# Designing a minibinder against the acetylase RimI

The target is ribosomal protein S18 acetylase RimI from Bacteroidota. All structures and outcomes here are computed, and none rests on a binding measurement.

Target sequence: MIIRPYTKADKSACLEAFSSNMPGFFAPEERKDFGEWLDQQEKRDLSDKNECYFVIVTDEKIIGCGGYYIRPDKTTAVMTWGLLHQQYHKQGWGKKLLQYRITAIRAVCPSCAIQLDTTQHSAPFFGKMGFAVTKVTPDFYGPGLDRYDMELKN

Starting binder, 69 residues: NRRPLTEKEEEYLEKIRGYVLEELEEIYEAGLITEVVYEEIREELNQGRTAAEVRSIFRKAKNNGKLPR

The two are predicted to dock like this:
């Protein structure tokens, strides 16, 4: 297993992993938004550690992806588009990717609070990792699919 | 290929529009965007025809730098 920076060659695999989670974890319109966001990541300066996107690879297969950016005031980091292909859920890969992103954030911003948004389905996972719920917005991602804003304090 | 929304779909659309407009208002009240940017995005959100479109308008505004990420 390795975690490495996203490159444009990874786009198809990342979109496949995204689609494997629909409709239960992602709203359909988000696939287009994710694809456009990946195009923007392809253009980023990889030496700029204030925003990074990663893929997680096992058995030469991309099984997930996720990243972060640091807000300009250097007090908050935000997790971006973290996901695993549905076949690899509940096998500890999510924890490994999350810990890798937290470590990368701490290397750039040791004192940042770390924020994310997720659904009621994944909120317990982040809770076990030390994130606290800060806001719940019912049905935000679709009927029955709530937005959970969560934060890990410094 | 636009069909008329059902009553439940319209109710859901207005719920999501309300959430997103409230977040936009908070950003504006915090002084994080100009009045011109605020009015432009608010108009786009009010013209959104589905909840999905409303969410996408707001996310794109953050991604393209009009709103703080």
């Amino acid at each position: 297993m390795i975690i490495r920076p996203y490159t444009k060659a990874d786009k198809s695999a990342c979109l496949e992993a995204f689609s494997s989670n629909m409709p239960g974890f992602f709203a359909p319109e988000e696939r287009k938004d994710f694809g456009e966001w990946l195009d923007q990541q392809e253009k980023r300066d990889l030496s700029d550690k204030n925003e990074c996107y990663f893929v997680i690879v096992t058995d030469e297969k991309i099984i997930g992806c996720g990243g972060y950016y640091i807000r300009p005031d250097k007090t908050t980091a935000v997790m971006t588009w973290g996901l695993l292909h549905q076949q690899y859920h509940k096998q500890g890969w999510g924890k490994k990717l999350l810990q890798y992103r937290i470590t990368a954030i701490r290397a750039v911003c040791p004192s940042c609070a770390i924020q994310l948004d997720t659904t009621q389905h994944s909120a317990p996972f982040f809770g076990k990792m030390g994130f606290a719920v800060t806001k719940v917005t019912p049905d935000f991602y679709g009927p029955g699919l709530d937005r959970y804003d969560m934060e890990l304090k410094n | 290929n636009r069909r008329p929304l059902t009553e439940k779909e319209e109710e859901y659309l207005e719920k999501i529009r309300g959430y997103v407009l409230e977040e936009l208002e908070e950003i504006y009240e915090a002084g994080l965007i100009t009045e011109v940017v605020y009015e432009e995005i608010r108009e786009e959100l009010n013209q959104g025809r589905t909840a999905a479109e409303v969410r996408s308008i707001f996310r794109k505004a953050k991604n393209n730098g009009k709103l703080p990420r």

The binder's first helix lies along a target loop. Its Tyr12, Ile16, Tyr19 and Val20 cover the stretch from Thr137 to Pro143, while its Lys15 pairs with Asp139. From the binder's third helix, Arg55 reaches the same loop, and Ser56 and Arg59 meet an acidic target helix bearing Glu30 and Asp33. The binder's last residue, Arg69, pairs with the target's Glu51.

Each round makes swaps in the incumbent, the best design so far, and is compared with it.

Round 1. Aspartate in place of Lys15, tyrosine in place of Val20, tryptophan in place of Arg55 and histidine in place of Lys60 score far below the starting design. No reliable pose emerges. Aspartate would put a negative charge beside the target's Asp139, and two bulky rings might crowd its Phe140, but no swap can be blamed individually.

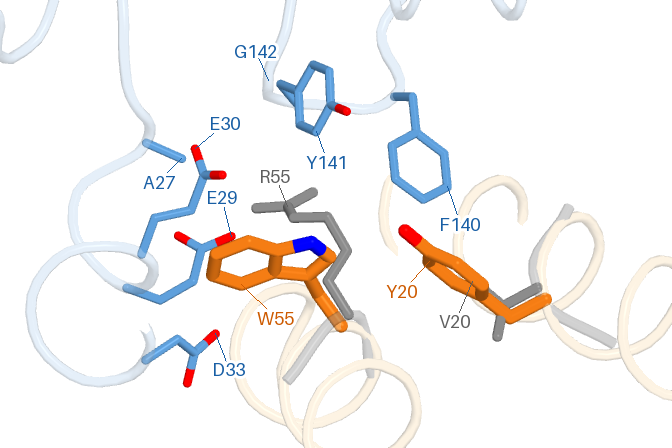
Tryptophan at 55 and tyrosine at 20, overlaid on the earlier pose near target Phe140 and Tyr141, with old side chains gray, new ones orange and target residues blue. Throughout, dashed lines are the polar contacts of just the one model drawn; only those that persist from model to model count as bonds in the text.

Round 2. With leucine in place of Tyr12 and lysine in place of Arg59, the design underperforms badly in silico. Its placement is uncertain. Tyr12 hydrogen-bonds to the target backbone at Asp139 and Gly142, which leucine's side chain cannot do. Lysine keeps the charge but may bridge the target's Glu30 and Asp33 less well than arginine's broad guanidinium group.

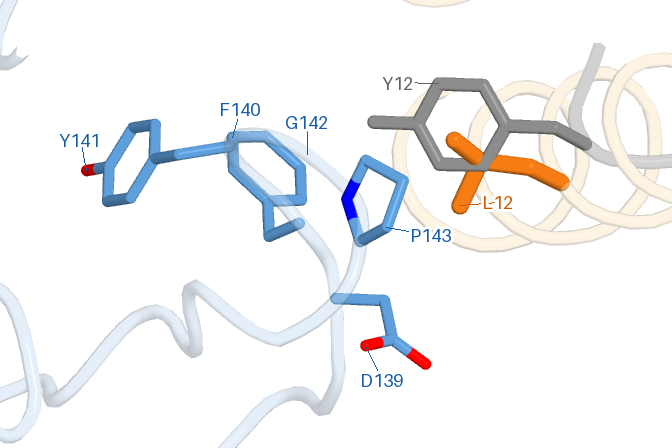
Leucine at 12 beside target Asp139, Gly142 and Pro143.

Round 3. Arginine in place of Lys8, leucine in place of Val20, lysine in place of Arg59 and tryptophan in place of Arg69 score far below the incumbent. The binding mode is unresolved. Lys8 has no steady partner and the Val20 swap is conservative, so suspicion falls on the arginines, particularly as tryptophan cannot form a salt bridge with the target's Glu51.

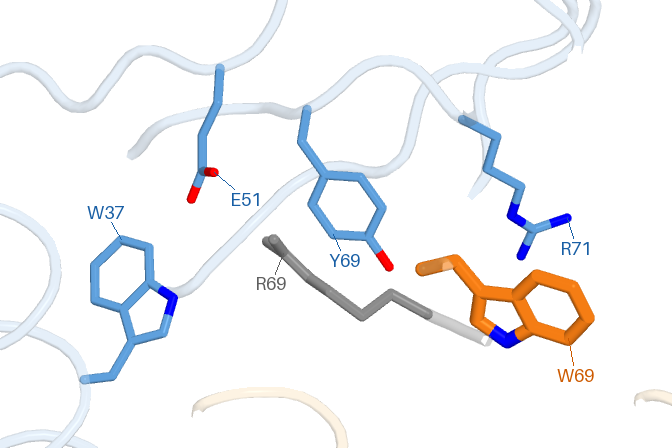
Tryptophan at 69 near target Trp37, Glu51, Tyr69 and Arg71.

Round 4. Given leucine in place of Tyr12, histidine in place of Ala52, phenylalanine in place of Arg55 and isoleucine in place of Arg69, the modelled interface deteriorates sharply. No dependable arrangement is found. Hydrocarbon replaces side chains that bond to the target's loop and Glu51, and histidine adds bulk beside its Glu29. Any of these could contribute.

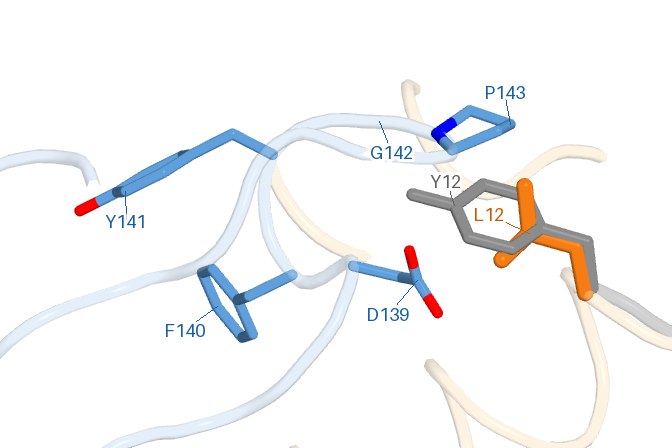
Leucine at 12, overlaid on the earlier pose beside target Asp139 to Pro143.

Round 5. Tyrosine in place of Arg55, alone, scores far below the incumbent. This swap is enough to leave the docking uncertain. Arg55 lies against the target's Phe140 and Tyr141 and hydrogen-bonds to the Phe140 backbone. A rigid, neutral ring probably cannot reproduce that combination so near an acidic helix.

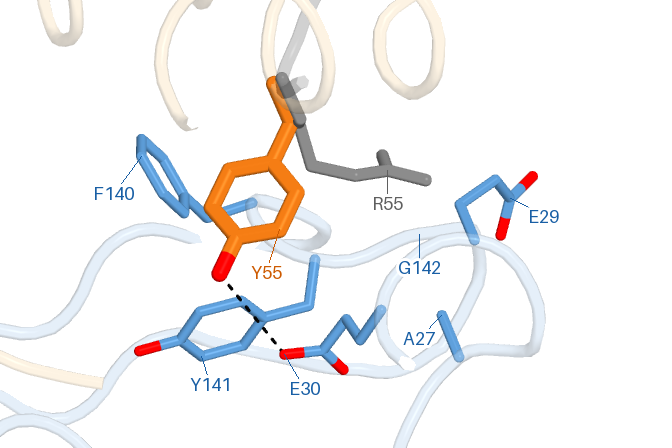
Tyrosine at 55 among target Glu29, Glu30, Phe140 and Tyr141.

Round 6. Phenylalanine in place of Tyr12 and glutamate in place of Lys60 underperform heavily in silico. No trustworthy pose remains. Phenylalanine lacks the hydroxyl that can bond to the target's loop. Glutamate would remove a like-charge encounter with the target's Lys32, but brings acid near its Asp33 and Glu36. The effects cannot be separated.

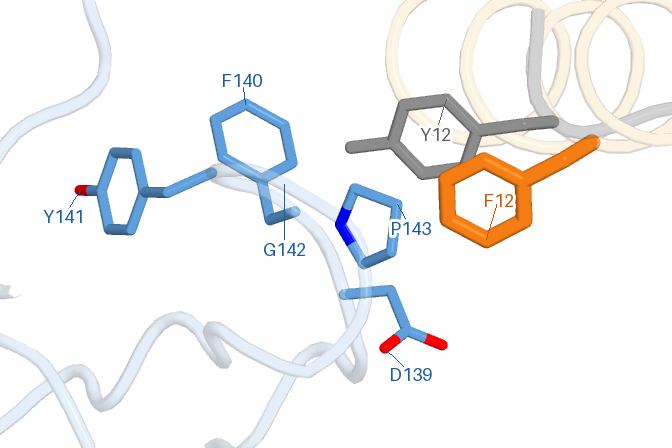
Phenylalanine at 12, overlaid on the earlier pose near target Asp139, Gly142 and Pro143.

Round 7. Histidine in place of Ala52, histidine in place of Ser56, leucine in place of Lys60 and alanine in place of Arg69 score far below the incumbent. The complex is poorly defined. Histidines may be too large where small residues meet the target's Glu29 and Asp33, and alanine cannot pair with its Glu51.

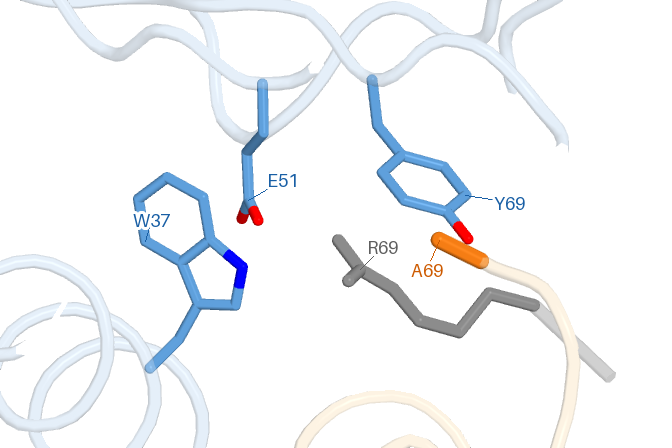
Alanine at 69 near target Trp37, Glu51 and Tyr69.

Round 8. Isoleucine in place of Arg59 scores below the incumbent. It still touches the target's Asp33, but loses the salt bridges to Glu30 and Asp33 and the contact with Trp81. This acidic patch appears to favor a long, positive side chain.

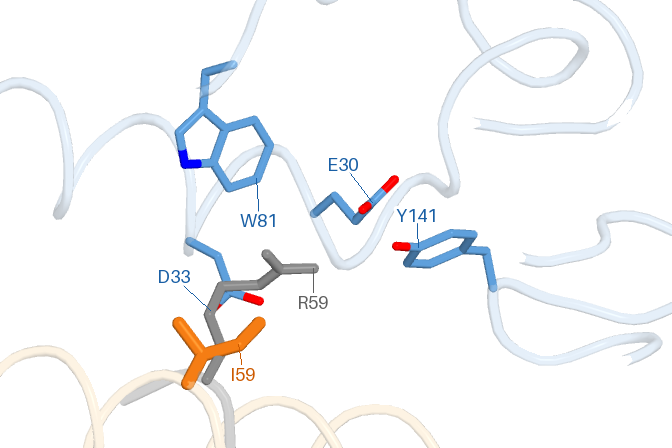
Isoleucine at 59 near target Glu30, Asp33 and Trp81.

Round 9. Glutamate in place of Arg49 outperforms the incumbent in silico and is carried forward. Neither side chain at this binder loop position steadily touches the target. Elsewhere, binder Arg59 gains packing against Glu30, while binder Arg69 loses a backbone hydrogen bond to the target's Tyr69. These shifts do not clearly explain the gain.

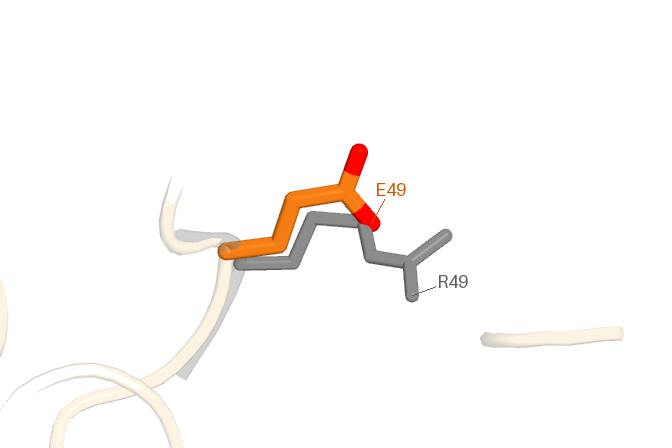
Glutamate at 49, with no target residue close enough to show.

Round 10. With arginine in place of the binder's Glu29 and aspartate in place of its Glu53, the modelled interface improves, and both swaps are kept. These positions, in the first and third helices, have no steady target contact before or after. Binder Tyr12 gains a hydrogen bond to the target's Phe140 backbone, so the benefit may be indirect.

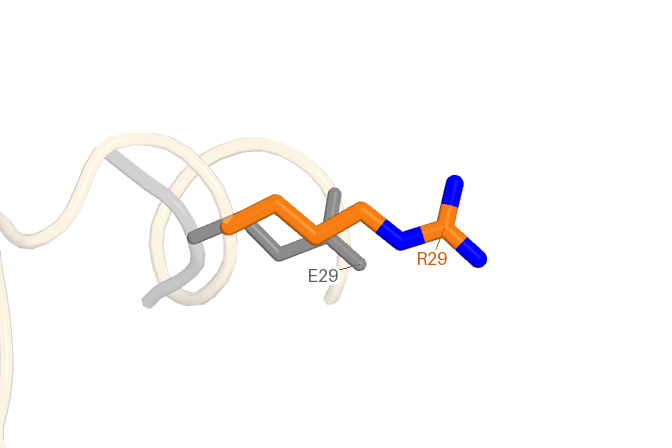
Arginine at binder position 29, with no target residue in range.

Round 11. Arginine in place of Lys15, tyrosine in place of Arg59, arginine in place of Asn64 and tyrosine in place of Arg69 score far below the incumbent. Position 15 keeps its salt bridge, and position 64 loses only a glancing contact with the target's Gln40. The tyrosine at 59 finds the target's Asp117 and Phe140, and the one at 69 rests on its Arg71, but the salt bridges to Glu30, Asp33 and Glu51 vanish. Binder Tyr12 and Tyr19 also lose loop contacts. The new interactions seem poor compensation.

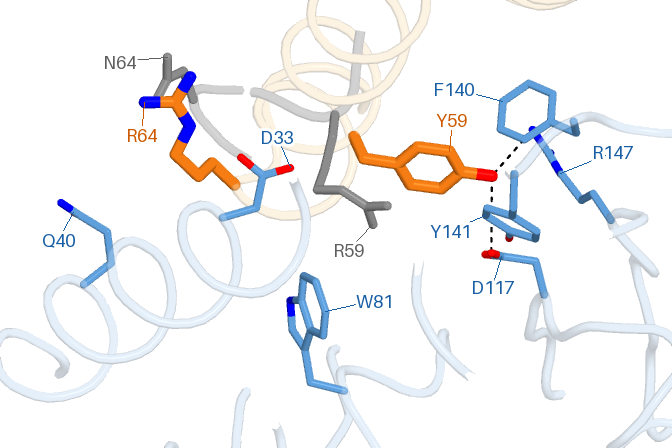
Tyrosine at 59 and arginine at 64, with target Asp33, Gln40, Asp117 and Phe140.

Round 12. The design with leucine in place of Arg55 and tyrosine in place of Lys60 underperforms by a wide margin in silico. In the incumbent, Arg55 also pairs with the target's Glu29, and Lys60 with its Glu36. Leucine retains only packing on Phe140, and tyrosine merely grazes Glu36, suggesting that nonpolar contact cannot replace these charges.

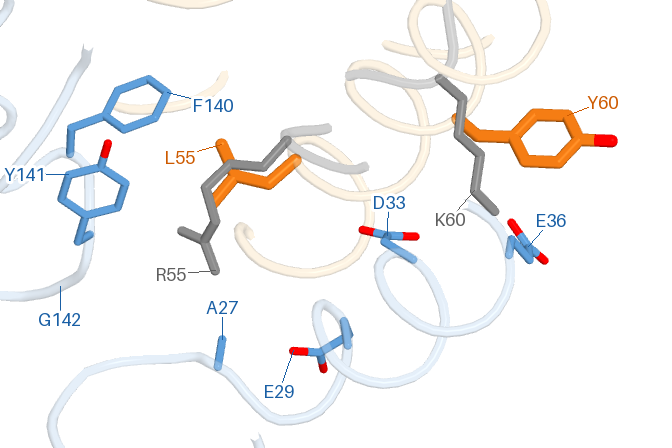
Leucine at 55 and tyrosine at 60, with target Glu29, Glu36 and Phe140.

Round 13. Proline in place of Glu7 scores about level with the incumbent and is not kept. Neither residue steadily contacts the target. Proline is often tolerated near the start of a helix, which may explain the indifference.

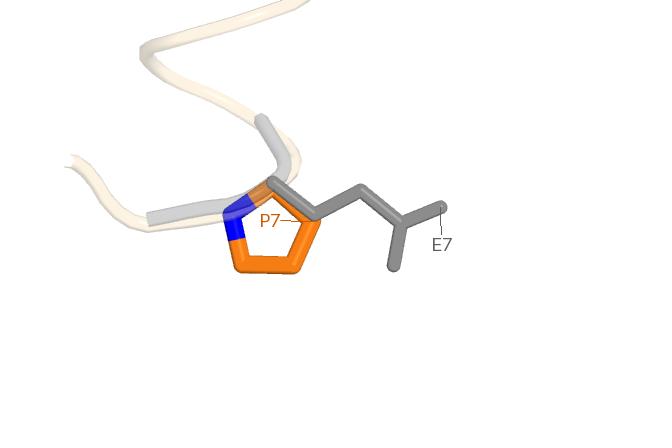
Proline at 7, with no target residue nearby.

Round 14. With aspartate in place of Arg59 and alanine in place of Lys60, the modelled interface deteriorates greatly. Aspartate sets a negative charge beside the target's Asp33, turning attraction into likely repulsion. Alanine escapes the target's Lys32 but gives up the salt bridge to Glu36. Binder Arg55 also loses its packing against Glu29.

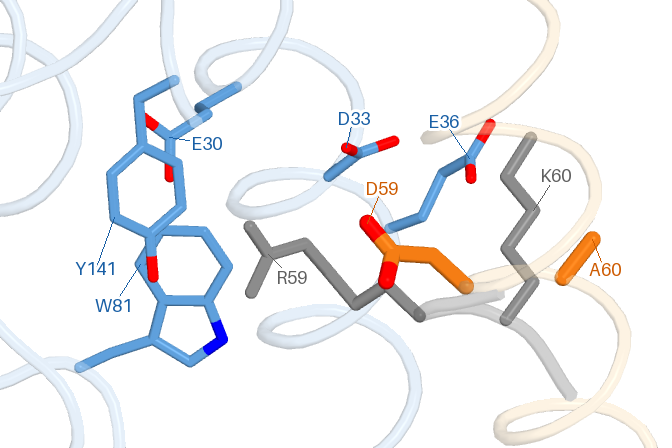
Aspartate at 59 and alanine at 60 near target Glu30, Asp33 and Glu36.

Round 15. Arginine in place of Glu26, tyrosine in place of Arg55, histidine in place of Arg59 and lysine in place of Arg69 score far below the incumbent. No convincing pose is obtained. Glu26, in the first helix, only brushes the target's Lys135, whereas all the replaced arginines form salt bridges. Tyrosine at 55 was already damaging alone, so little can be inferred about the others.

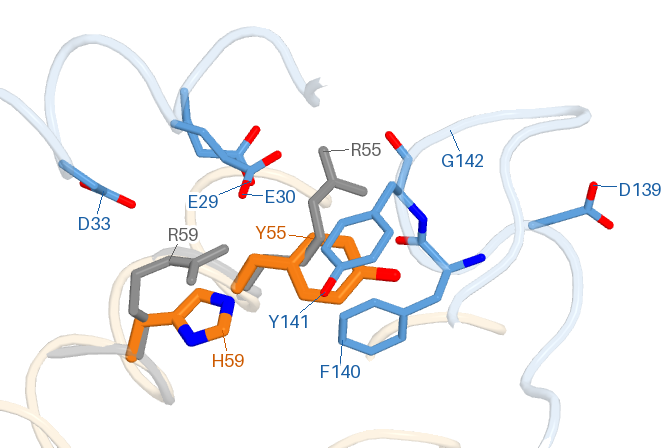
Tyrosine at 55 and histidine at 59, overlaid on the earlier pose near target Glu30, Asp33 and Phe140.

Round 16. Methionine in place of Lys15 and tyrosine in place of Ala52 underperform severely in silico. Methionine forfeits the salt bridge to the target's Asp139. Tyrosine touches the target's Glu29 as alanine does, but binder Arg55 loses its hold on that glutamate, perhaps displaced by the ring. Binder Tyr12 also loses its bond to the Phe140 backbone.

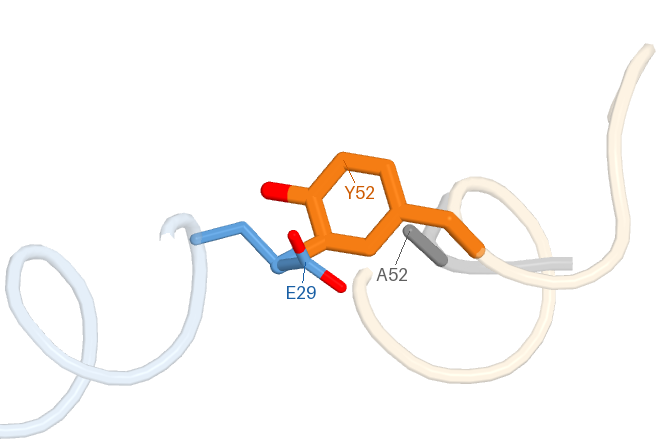
Tyrosine at 52 beside target Glu29.

Round 17. Glutamate in place of each of the binder's Lys8, Leu32 and Val36, with isoleucine in place of Val20, scores above the incumbent, and all are carried forward. Only position 20 steadily contacts the target, resting on Phe140 before and after. Isoleucine may fill that space better, while glutamates in the first helix, a loop and the second helix may suit exposure to water. No swap can claim the credit alone.

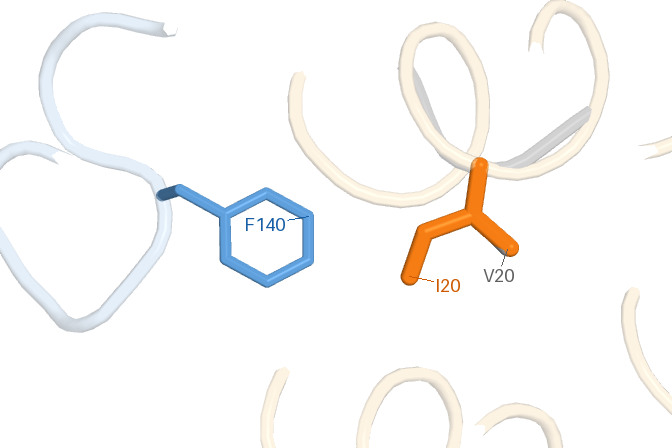
Isoleucine at 20 against target Phe140.

Round 18. Leucine in place of Ile20, alanine in place of Gly48, histidine in place of Lys60 and tyrosine in place of Lys62 score far below the incumbent. Leucine still meets the target's Phe140, and loop position 48 stays clear of the interface. Histidine trades the Glu36 salt bridge for hydrogen bonds to the target's Asp33 and Glu36, and tyrosine removes a like charge near its Arg147. However, binder Tyr19 loses contact with Phe140, and binder Glu23 loses its salt bridge to Arg147. Those losses may outweigh the charge relief.

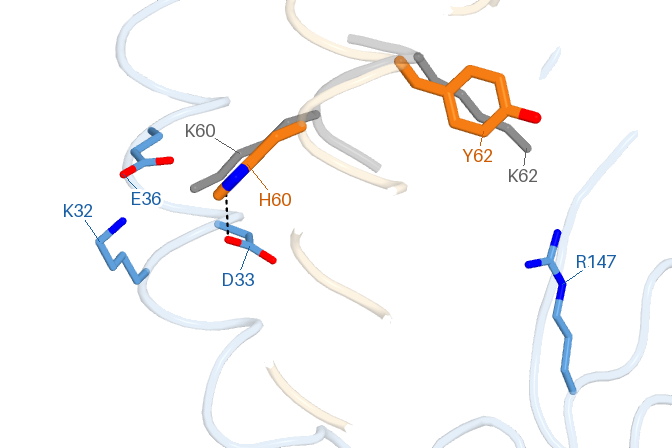
Histidine at 60 and tyrosine at 62, with target Lys32, Asp33, Glu36 and Arg147.

Round 19. With phenylalanine in place of Arg69, the modelled interface deteriorates markedly. The salt bridge to the target's Glu51 disappears, and the ring only skims its Tyr69 and Arg71. Binder Arg59 gains bonds to Asp117 and Tyr141, but binder Tyr12 and Tyr19 lose contacts with Pro143 and Pro138. The terminal arginine therefore seems to help seat the whole binder.

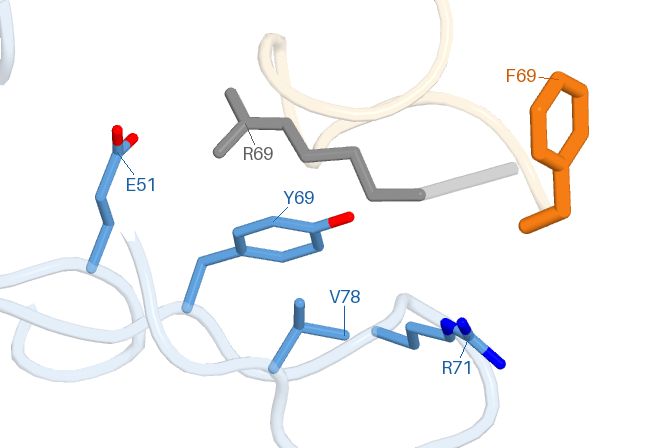
Phenylalanine at 69 near target Glu51, Tyr69 and Arg71.

The overall best is the design from round 17, which scores far above the start and has a confidently predicted interface. It carries glutamate at 8, 32, 36 and 49, isoleucine at 20, arginine at 29 and aspartate at 53.

Final sequence: NRRPLTEEEEEYLEKIRGYILEELEEIYRAGEITEEVYEEIREELNQGETAADVRSIFRKAKNNGKLPR

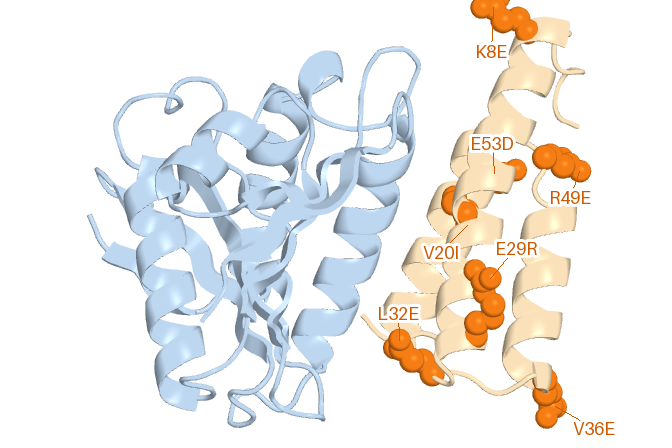
The final complex, with the target pale blue, the binder pale orange and side chains that differ from the start as orange spheres.

The predictions favor arginine at binder positions 55, 59 and 69, each supported by a single-swap round. Arg55 joins the target's Glu29 to its Phe140 loop, Arg59 bridges Glu30 and Asp33, and Arg69 pairs with Glu51. With less direct evidence, they favor tyrosines at 12 and 19 for packing and backbone hydrogen bonds, and branched hydrophobic residues at 16 and 20 against Phe140. Lys15, Glu23 and Lys60 complement the target's Asp139, Arg147 and Glu36, while small residues at 52 and 56 fit beside its acidic helix.

The swaps to avoid, on these predictions, are those that trade the interface arginines for rings or hydrocarbon, or that set acid against the target's acidic patch. The gains come from keeping the charged contacts intact and changing mostly positions outside the interface.